Target, an antibiotic biosynthesis monooxygenase from Alphaproteobacteria: MPGTHDAARSGPSMTGNSAFVVIAEFRVKPGMVDAFIELAHIDADGSVANEAGCRSFEILATEDDPESLVLYEVYDDRAAFELHLQQPHFFTFRDGVLAVQVSEPTVRFFTRLG

Starting design, a 70-residue minibinder: QEERERLEREFDEVLEKNPDDIEKLEELFRKLIRLDNPAESFIQQFEKAAEKGNKPLLRAFIKIAPEELQ

Modelled complex:
């Protein structure tokens, strides 16, 4: 039976399976969906590439409602999300999306339990 | 104000007549952003590019924005 793995290297983490999840739903102006997607990719790619605490950042199109776009973001914890709010790629998205959104997004926060 | 209007007219003319001249549109965009309302200038010109469906220009503006809007 294998049992020689050194668990001391895994480090303690009470939040290994838990995460801080952000779901942001945008209503996008007619004709502006492609522009939204370009902005969202900058934020997504920058977050995954440059933020150790960003586990994933997905851009979702709503089935049968092409002007409803959803960002599904997973962070280590709330502090990681707060650091995300200070990044240049977030500022680019925040400012650019004002040109293409119909109204303020609906943003909801979750603790992922498993 | 007069400089902003001149730059906006030039930007609009290039976007209409030479939409593939990304370098010139970037130059004009940087000049507009560096006036007194960078965020508003970004939003306005980005919206124009989006209305035209000019994806290369949208990408160019997005790359410029982090440097200019901080």
């Amino acid at each position: 039976m294998p049992g020689t793995h050194d668990a001391a290297r895994s480090g303690p983490s009470m939040t290994g399976n838990s995460a801080f999840v952000v779901i942001a739903e945008f209503r996008v102006k007619p004709g502006m969906v492609d522009a939204f997607i370009e902005l969202a990719h900058i934020d997504a790619d920058g977050s995954v590439a440059n933020e150790a605490g960003c586990r994933s950042f997905e851009i979702l199109a709503t089935e049968d409602d092409p002007e409803s776009l959803v960002l599904y973001e997973v962070y280590d914890d709330r502090a990681a999300f707060e650091l995300h709010l200070q990044q240049p790629h977030f500022f680019t998205f925040r400012d650019g999306v004002l040109a293409v959104q119909v109204s303020e997004p609906t943003v909801r926060f979750f603790t992922r339990l498993g | 104000q007069e400089e902003r209007e001149r730059l906006e007219r030039e930007f609009d003319e290039v976007l209409e007549k030479n939409p593939d001249d990304i370098e010139k549109l970037e130059e004009l965009f940087r000049k507009l952003i560096r006036l007194d309302n960078p965020a508003e200038s970004f939003i306005q010109q980005f919206e124009k590019a989006a209305e035209k469906g000019n994806k290369p220009l949208l990408r160019a503006f997005i790359k410029i924005a982090p440097e200019e809007l901080q």

The site on the target is mostly helical. One stretch, from Gly31 to Ile42, places hydrophobic Met32, Ala35 and Leu39 alongside acidic Asp34 and Glu38. Another, from Pro88 to Val100, includes Phe91, Thr92, Arg94, Asp95 and Gly96. All structures and binding effects described here are predicted by computation, not measured.

The first trial makes the binder replacements Pro66→Histidine/Gln70→Asn and gives a far better predicted binder than the start, which has no reliable pose. His66, in helix 4, rests on target Pro88 and His89. The terminal Asn70 hydrogen-bonds to the Pro88 backbone, and both new residues hydrogen-bond to target Thr92. Removing a proline may also steady the helix. The pair is carried forward.

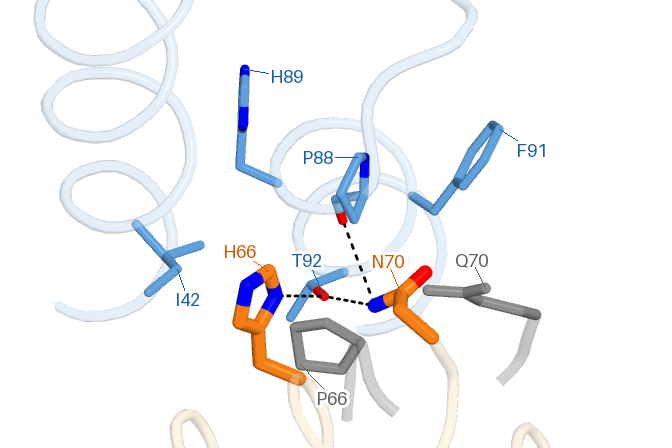
Pro66→His/Gln70→Asn near target Pro88, His89 and Thr92, with old side chains gray, new ones orange and target residues blue. Throughout, dashed lines are the polar contacts of just the one model drawn; some don't hold up in repeat predictions, and the text doesn't count them.

Phe46→Met/Glu47→Val, in helix 3, is a poorer predicted binder than the best design so far. Met46 keeps the ring's contact with target Leu39 but trades Ala35 for Gly96, while Val47 gives up a salt bridge to target Lys29. Neighboring binder residues Phe42 and Ile43 also lose packing. Either replacement could be responsible.

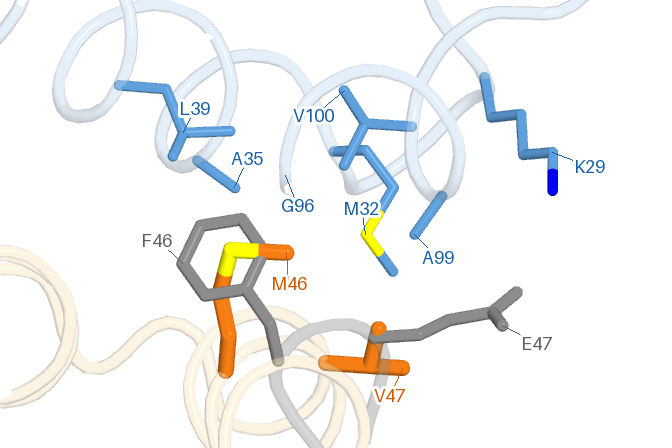
Phe46→Met/Glu47→Val near target Lys29, Ala35, Leu39 and Gly96.

With Ala39→Gly/Ala50→Val, the design is a far poorer predicted binder and has no dependable pose. Binder Ala39 only grazes target Asp95, whereas Ala50 lies against target Met32. Glycine may loosen helix 3, or valine may crowd the methionine.

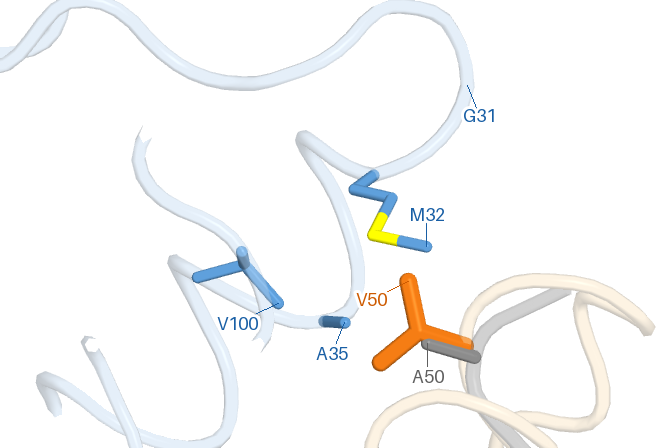
Ala50→Val, overlaid on the earlier pose, near target Gly31, Met32 and Ala35.

Leu58→Val leaves predicted binding about the same and is not kept. The shorter side chain in helix 4 still meets target Ala35 and adds Glu38, suggesting that leucine's length is dispensable.

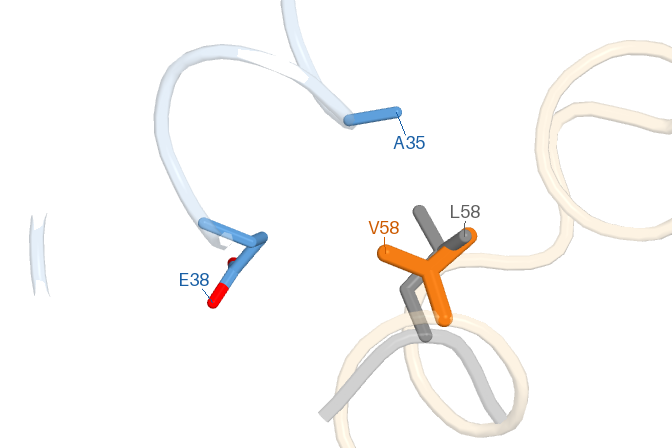
Leu58→Val beside target Ala35 and Glu38.

Ala39→Arg/Phe42→Tyr/Glu47→Gly makes a better predicted binder and becomes the best design so far. Arg39 forms a salt bridge with target Asp95, despite lying near the positive target Arg94. Tyr42 retains phenylalanine's packing on target Thr92, Asp95 and Gly96 and adds a hydrogen bond to the Thr92 backbone. Gly47 forfeits the bridge to target Lys29, so the combination evidently can do without it.

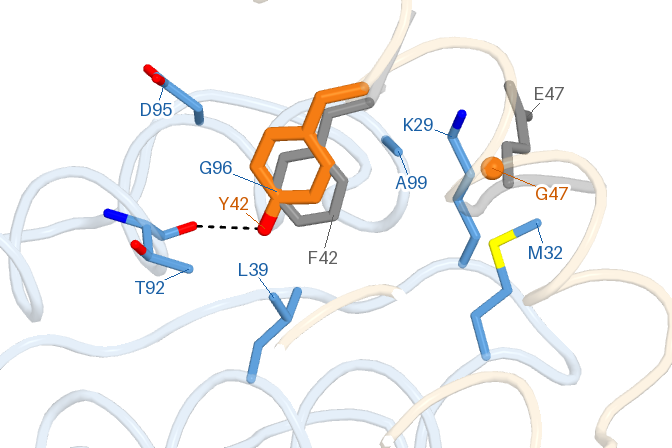
Phe42→Tyr/Glu47→Gly near target Lys29, Thr92, Asp95 and Gly96.

Next, Phe46→Tyr/Leu58→Ile is an equally good predicted binder, or nearly so, and is set aside. Tyr46 preserves the packing on target Ala35 and Leu39 and hydrogen-bonds to the Ala35 backbone. Ile58, like valine, touches target Ala35 and Glu38. The added bond brings no net gain, perhaps because burying a hydroxyl has its own cost.

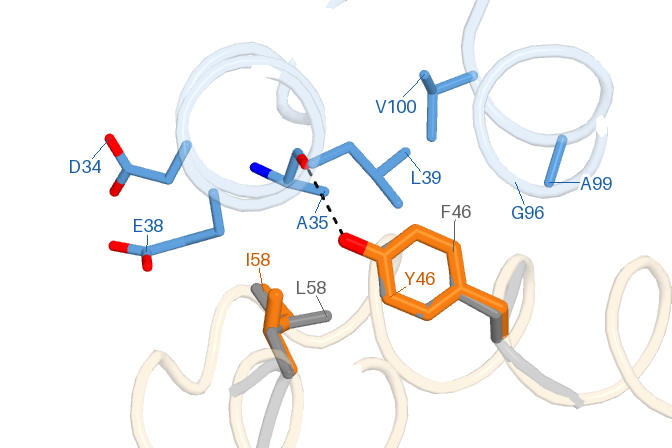
Phe46→Tyr/Leu58→Ile near target Ala35, Glu38 and Leu39.

Leu58→Val, now on the design carrying Arg39 and Tyr42, again makes little predicted difference and is dropped. Valine adds target Glu38 to the Ala35 contact, while binder Phe46 exchanges Ala35 for Gly96. Position 58 seems to tolerate several aliphatic shapes.

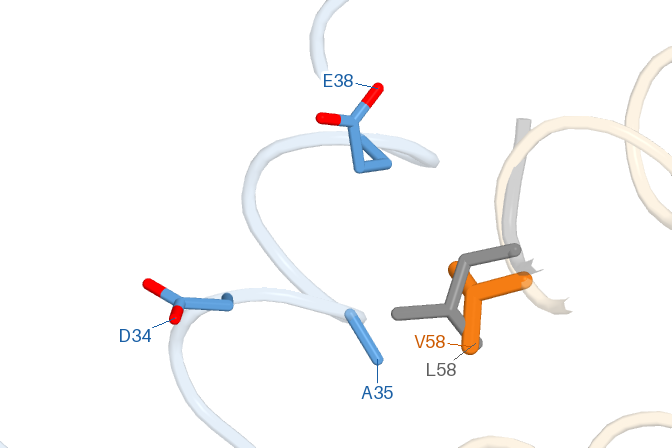
Leu58→Val beside target Asp34, Ala35 and Glu38.

Lys55→Val yields a poorer predicted binder. The lysine, in helix 4, lies against target Asp34, while valine scarcely reaches target Gly31 and Met32. A long, positive side chain probably suits this acidic edge better than a short, neutral one.

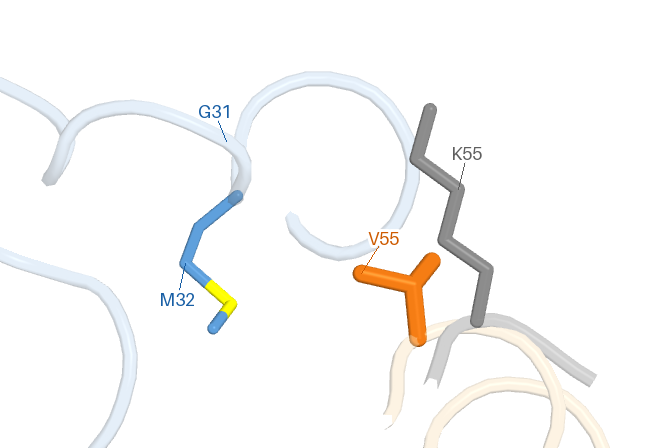
Lys55→Val near target Gly31 and Met32, with the old binder overlaid on the new pose.

His66→Leu is neither a better nor a poorer predicted binder to any clear degree, and histidine stays. Leucine loses the hydrogen bond to target Thr92 and the contact with target Ile42, but still covers Pro88, His89 and Thr92. Filling this space appears to matter more than the hydrogen bond.

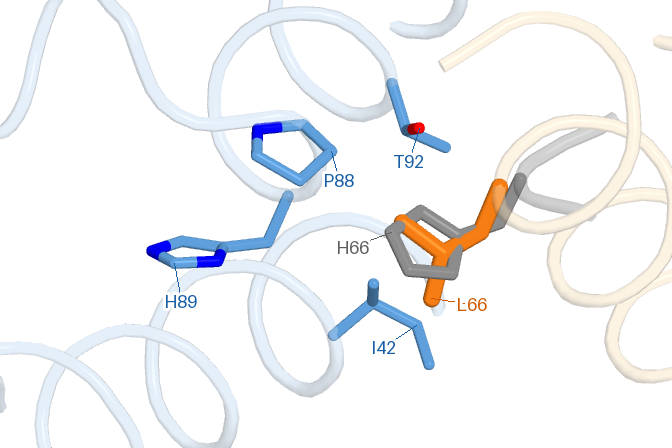
His66→Leu among target Ile42, Pro88, His89 and Thr92.

The trial of Tyr42→Ile/Ala50→Ser/Leu58→Trp produces a far poorer predicted binder, with no trustworthy pose. It removes the ring and hydroxyl that engage target Thr92, puts a polar group where alanine meets target Met32, and adds bulk where leucine meets target Ala35. Any of these could disrupt the fit.

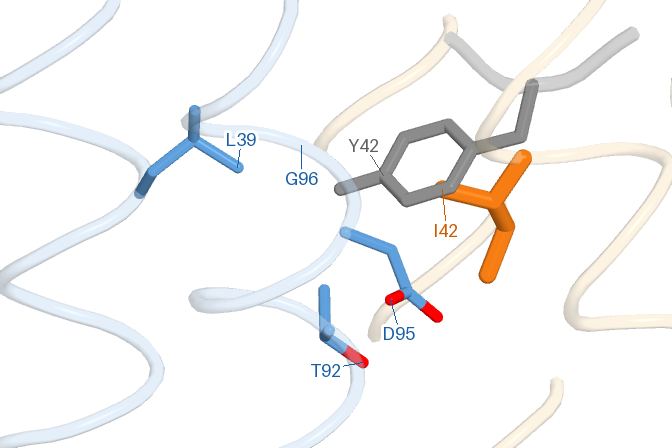
Tyr42→Ile near target Leu39, Thr92, Asp95 and Gly96.

Glu51→Gln/Arg59→Val/Ile62→Leu is also a far poorer predicted binder. Gln51 still touches target Met32, and Leu62 keeps isoleucine's partners, target Glu38, Leu39 and Ile42. Val59 touches target Glu38 without arginine's salt bridge. Binder Lys55, His66 and Asn70 also lose some packing, but the contacts do not single out a cause.

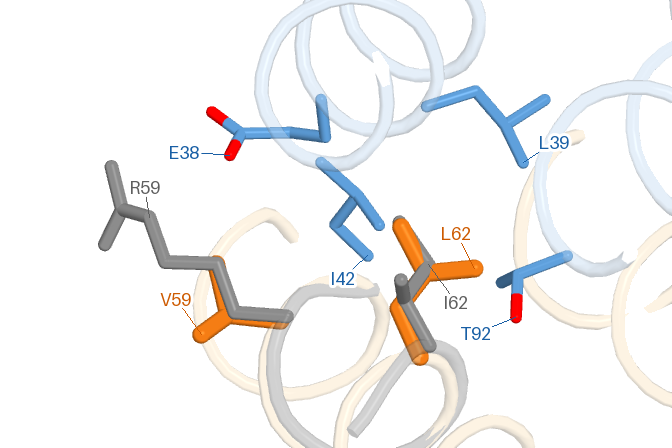
Arg59→Val/Ile62→Leu near target Glu38, Leu39 and Ile42.

His66→Ile gives a poorer predicted binder. Isoleucine touches only target Thr92, giving up the hydrogen bond and the packing on target Ile42, Pro88 and His89. Since leucine is tolerated, shape is the likely problem: isoleucine branches close to the backbone and may be unable to spread across this patch.

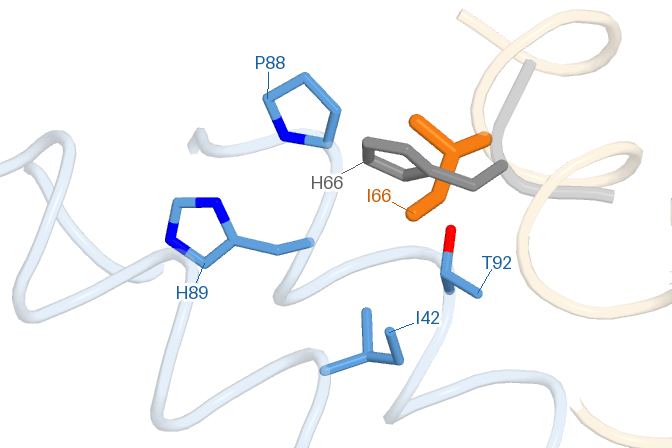
His66→Ile among target Ile42, Pro88, His89 and Thr92.

With Arg59→Met, the design is a better predicted binder, and the replacement is carried forward. The salt bridge to target Glu38 disappears, but methionine lies across target Asp34, Ala35 and Glu38. The pose shifts, bringing binder Arg39 onto target Phe91 and giving Tyr42 a hydrogen bond to the target Gly96 backbone. Broader packing by a flexible, nonpolar chain seems to outweigh the lost charge pair.

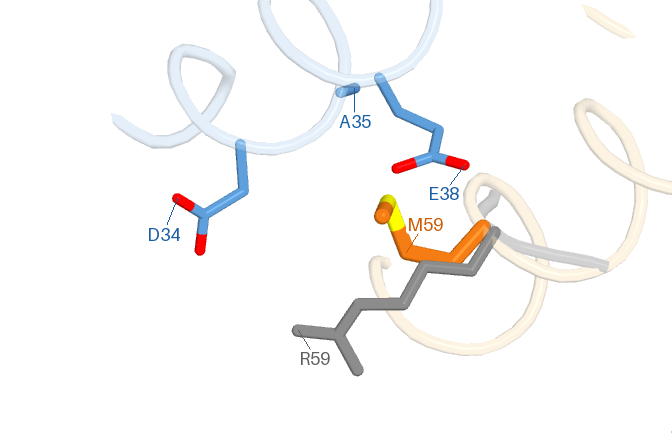
Arg59→Met beside target Asp34, Ala35 and Glu38, with the old binder overlaid on the new pose.

Asn70→Val is about as good a predicted binder as the best design so far, which stays unchanged. Asparagine here rests on target Pro88 and hydrogen-bonds to Thr92 and the His89 backbone. Valine simply leans on His89 and Thr92, and that packing apparently compensates.

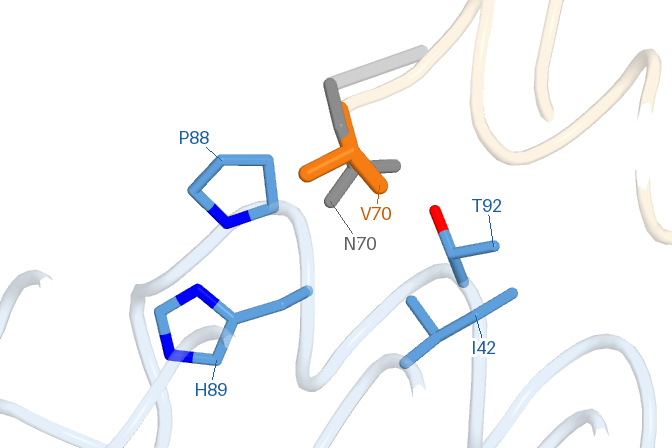
Asn70→Val near target Pro88, His89 and Thr92.

A far poorer predicted binder comes from Met59→Tyr/Leu69→Arg. The rigid tyrosine keeps target Asp34 and Glu38 but misses Ala35, which binder Ile62 also loses. Where Leu69 hardly touches the target, arginine reaches Phe91 and Thr92 and pairs with Asp95, though close to Arg94. Disturbed packing or crowded positive charge might outweigh that new salt bridge.

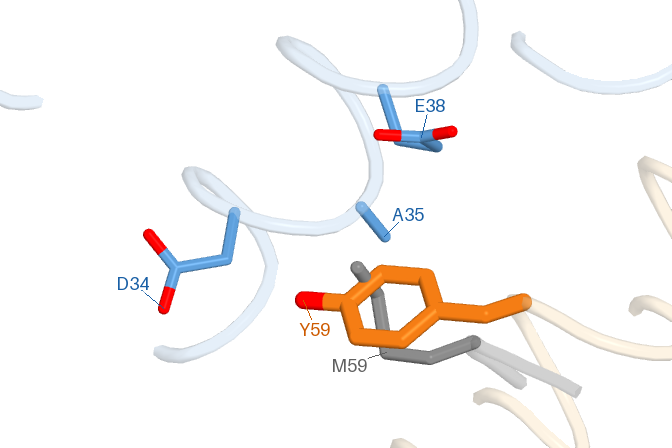
Met59→Tyr beside target Asp34, Ala35 and Glu38.

Arg39→Asn/Asn70→Thr makes a far poorer predicted binder. Asn39 loses target Phe91 and the salt bridge to Asp95, and Thr70 loses its predecessor's hydrogen bonds, merely brushing target Asp45. The pose moves, and binder Tyr42 lets go of the target backbone. Given that valine is tolerated at position 70, losing the arginine is the likelier cause, though this trial does not isolate it.

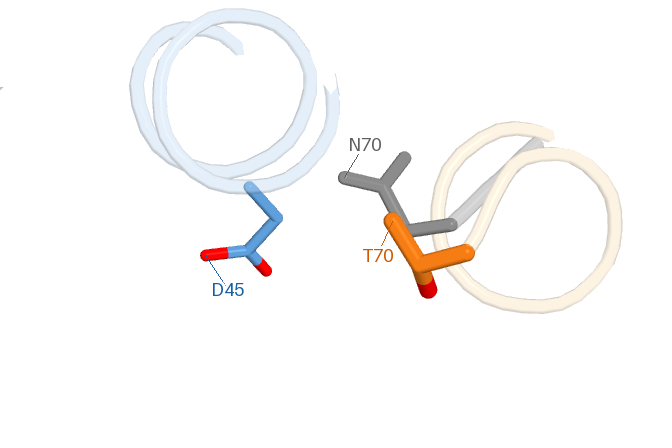
Asn70→Thr near target Asp45, with the old binder overlaid on the new pose.

Ile62→Val removes just one methyl group from helix 4, yet the result is a far poorer predicted binder. Isoleucine sits against target Ala35, Glu38 and Leu39, whereas valine touches Leu39 and Ile42. The large effect suggests that this position needs a close hydrophobic fit.

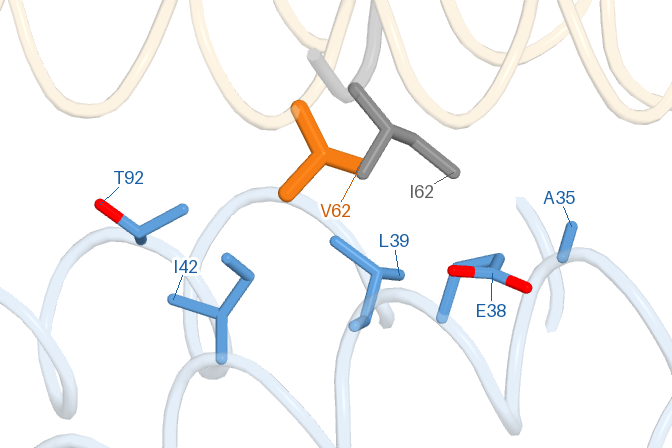
Ile62→Val among target Ala35, Glu38, Leu39 and Ile42.

Tyr42→Glu/Ala65→Tyr/Asn70→Leu is a far poorer predicted binder as well. Glu42 has no lasting contact, abandoning tyrosine's packing and backbone hydrogen bonds, and may be repelled by target Asp95. Tyr65 reaches further than alanine, packing on target Thr92 and hydrogen-bonding to Asp95, while Leu70 retains only target Pro88. The new ring does not rescue the combination.

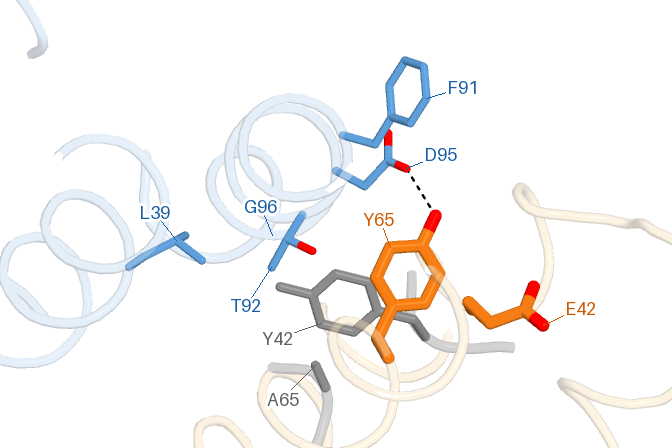
Tyr42→Glu/Ala65→Tyr near target Thr92, Asp95 and Gly96.

Reversing a charge with Arg39→Glu gives a far poorer predicted binder. Glutamate forms a salt bridge with target Arg94, but it sits near the like-charged Asp95 and loses the packing on Phe91. The two possible charge pairs are apparently not interchangeable, and arginine's long stem may contribute too.

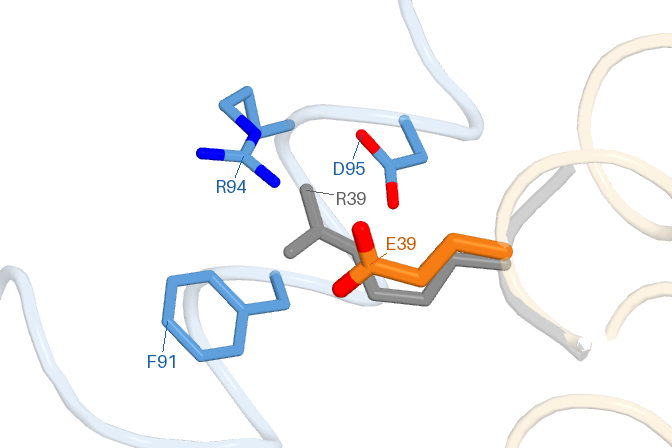
Arg39→Glu near target Phe91, Arg94 and Asp95.

The best design overall carries Ala39→Arg/Phe42→Tyr/Glu47→Gly/Arg59→Met/Pro66→His/Gln70→Asn. It is a far better predicted binder than the start, with a confidently modelled interface.

Final sequence: QEERERLEREFDEVLEKNPDDIEKLEELFRKLIRLDNPRESYIQQFGKAAEKGNKPLLMAFIKIAHEELN

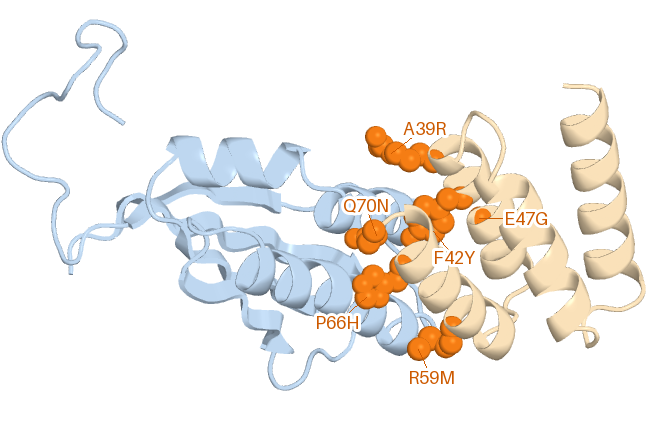
The final complex, with the target pale blue, the binder pale orange and side chains that differ from the start as orange spheres.

Against this target, the predictions favor a binder that spans both stretches of the site. On helix 3, they favor arginine at 39, pairing with target Asp95 and lying on Phe91, and an aromatic residue at 42, where tyrosine can bond to the target backbone at Thr92 and Gly96. Binder Ile43 and Phe46 extend the packing to target Leu98, Ala99 and Leu39.

On helix 4, the predictions favor isoleucine at 62 against target Ala35, Glu38 and Leu39, flexible methionine at 59, and lysine over valine at 55. There is more freedom at 58 (leucine, valine or isoleucine), at 66 (histidine or leucine) and in the tail at 70 (asparagine or valine).

The clearest things to avoid are glutamate at 39, valine at 55 or 62, and isoleucine at 66. Variants that lose the ring at 42 or replace Ala50 are also far poorer predicted binders, although those changes come only in combinations. A new salt bridge or hydrogen bond is no guarantee of better predicted binding, especially when existing packing is lost.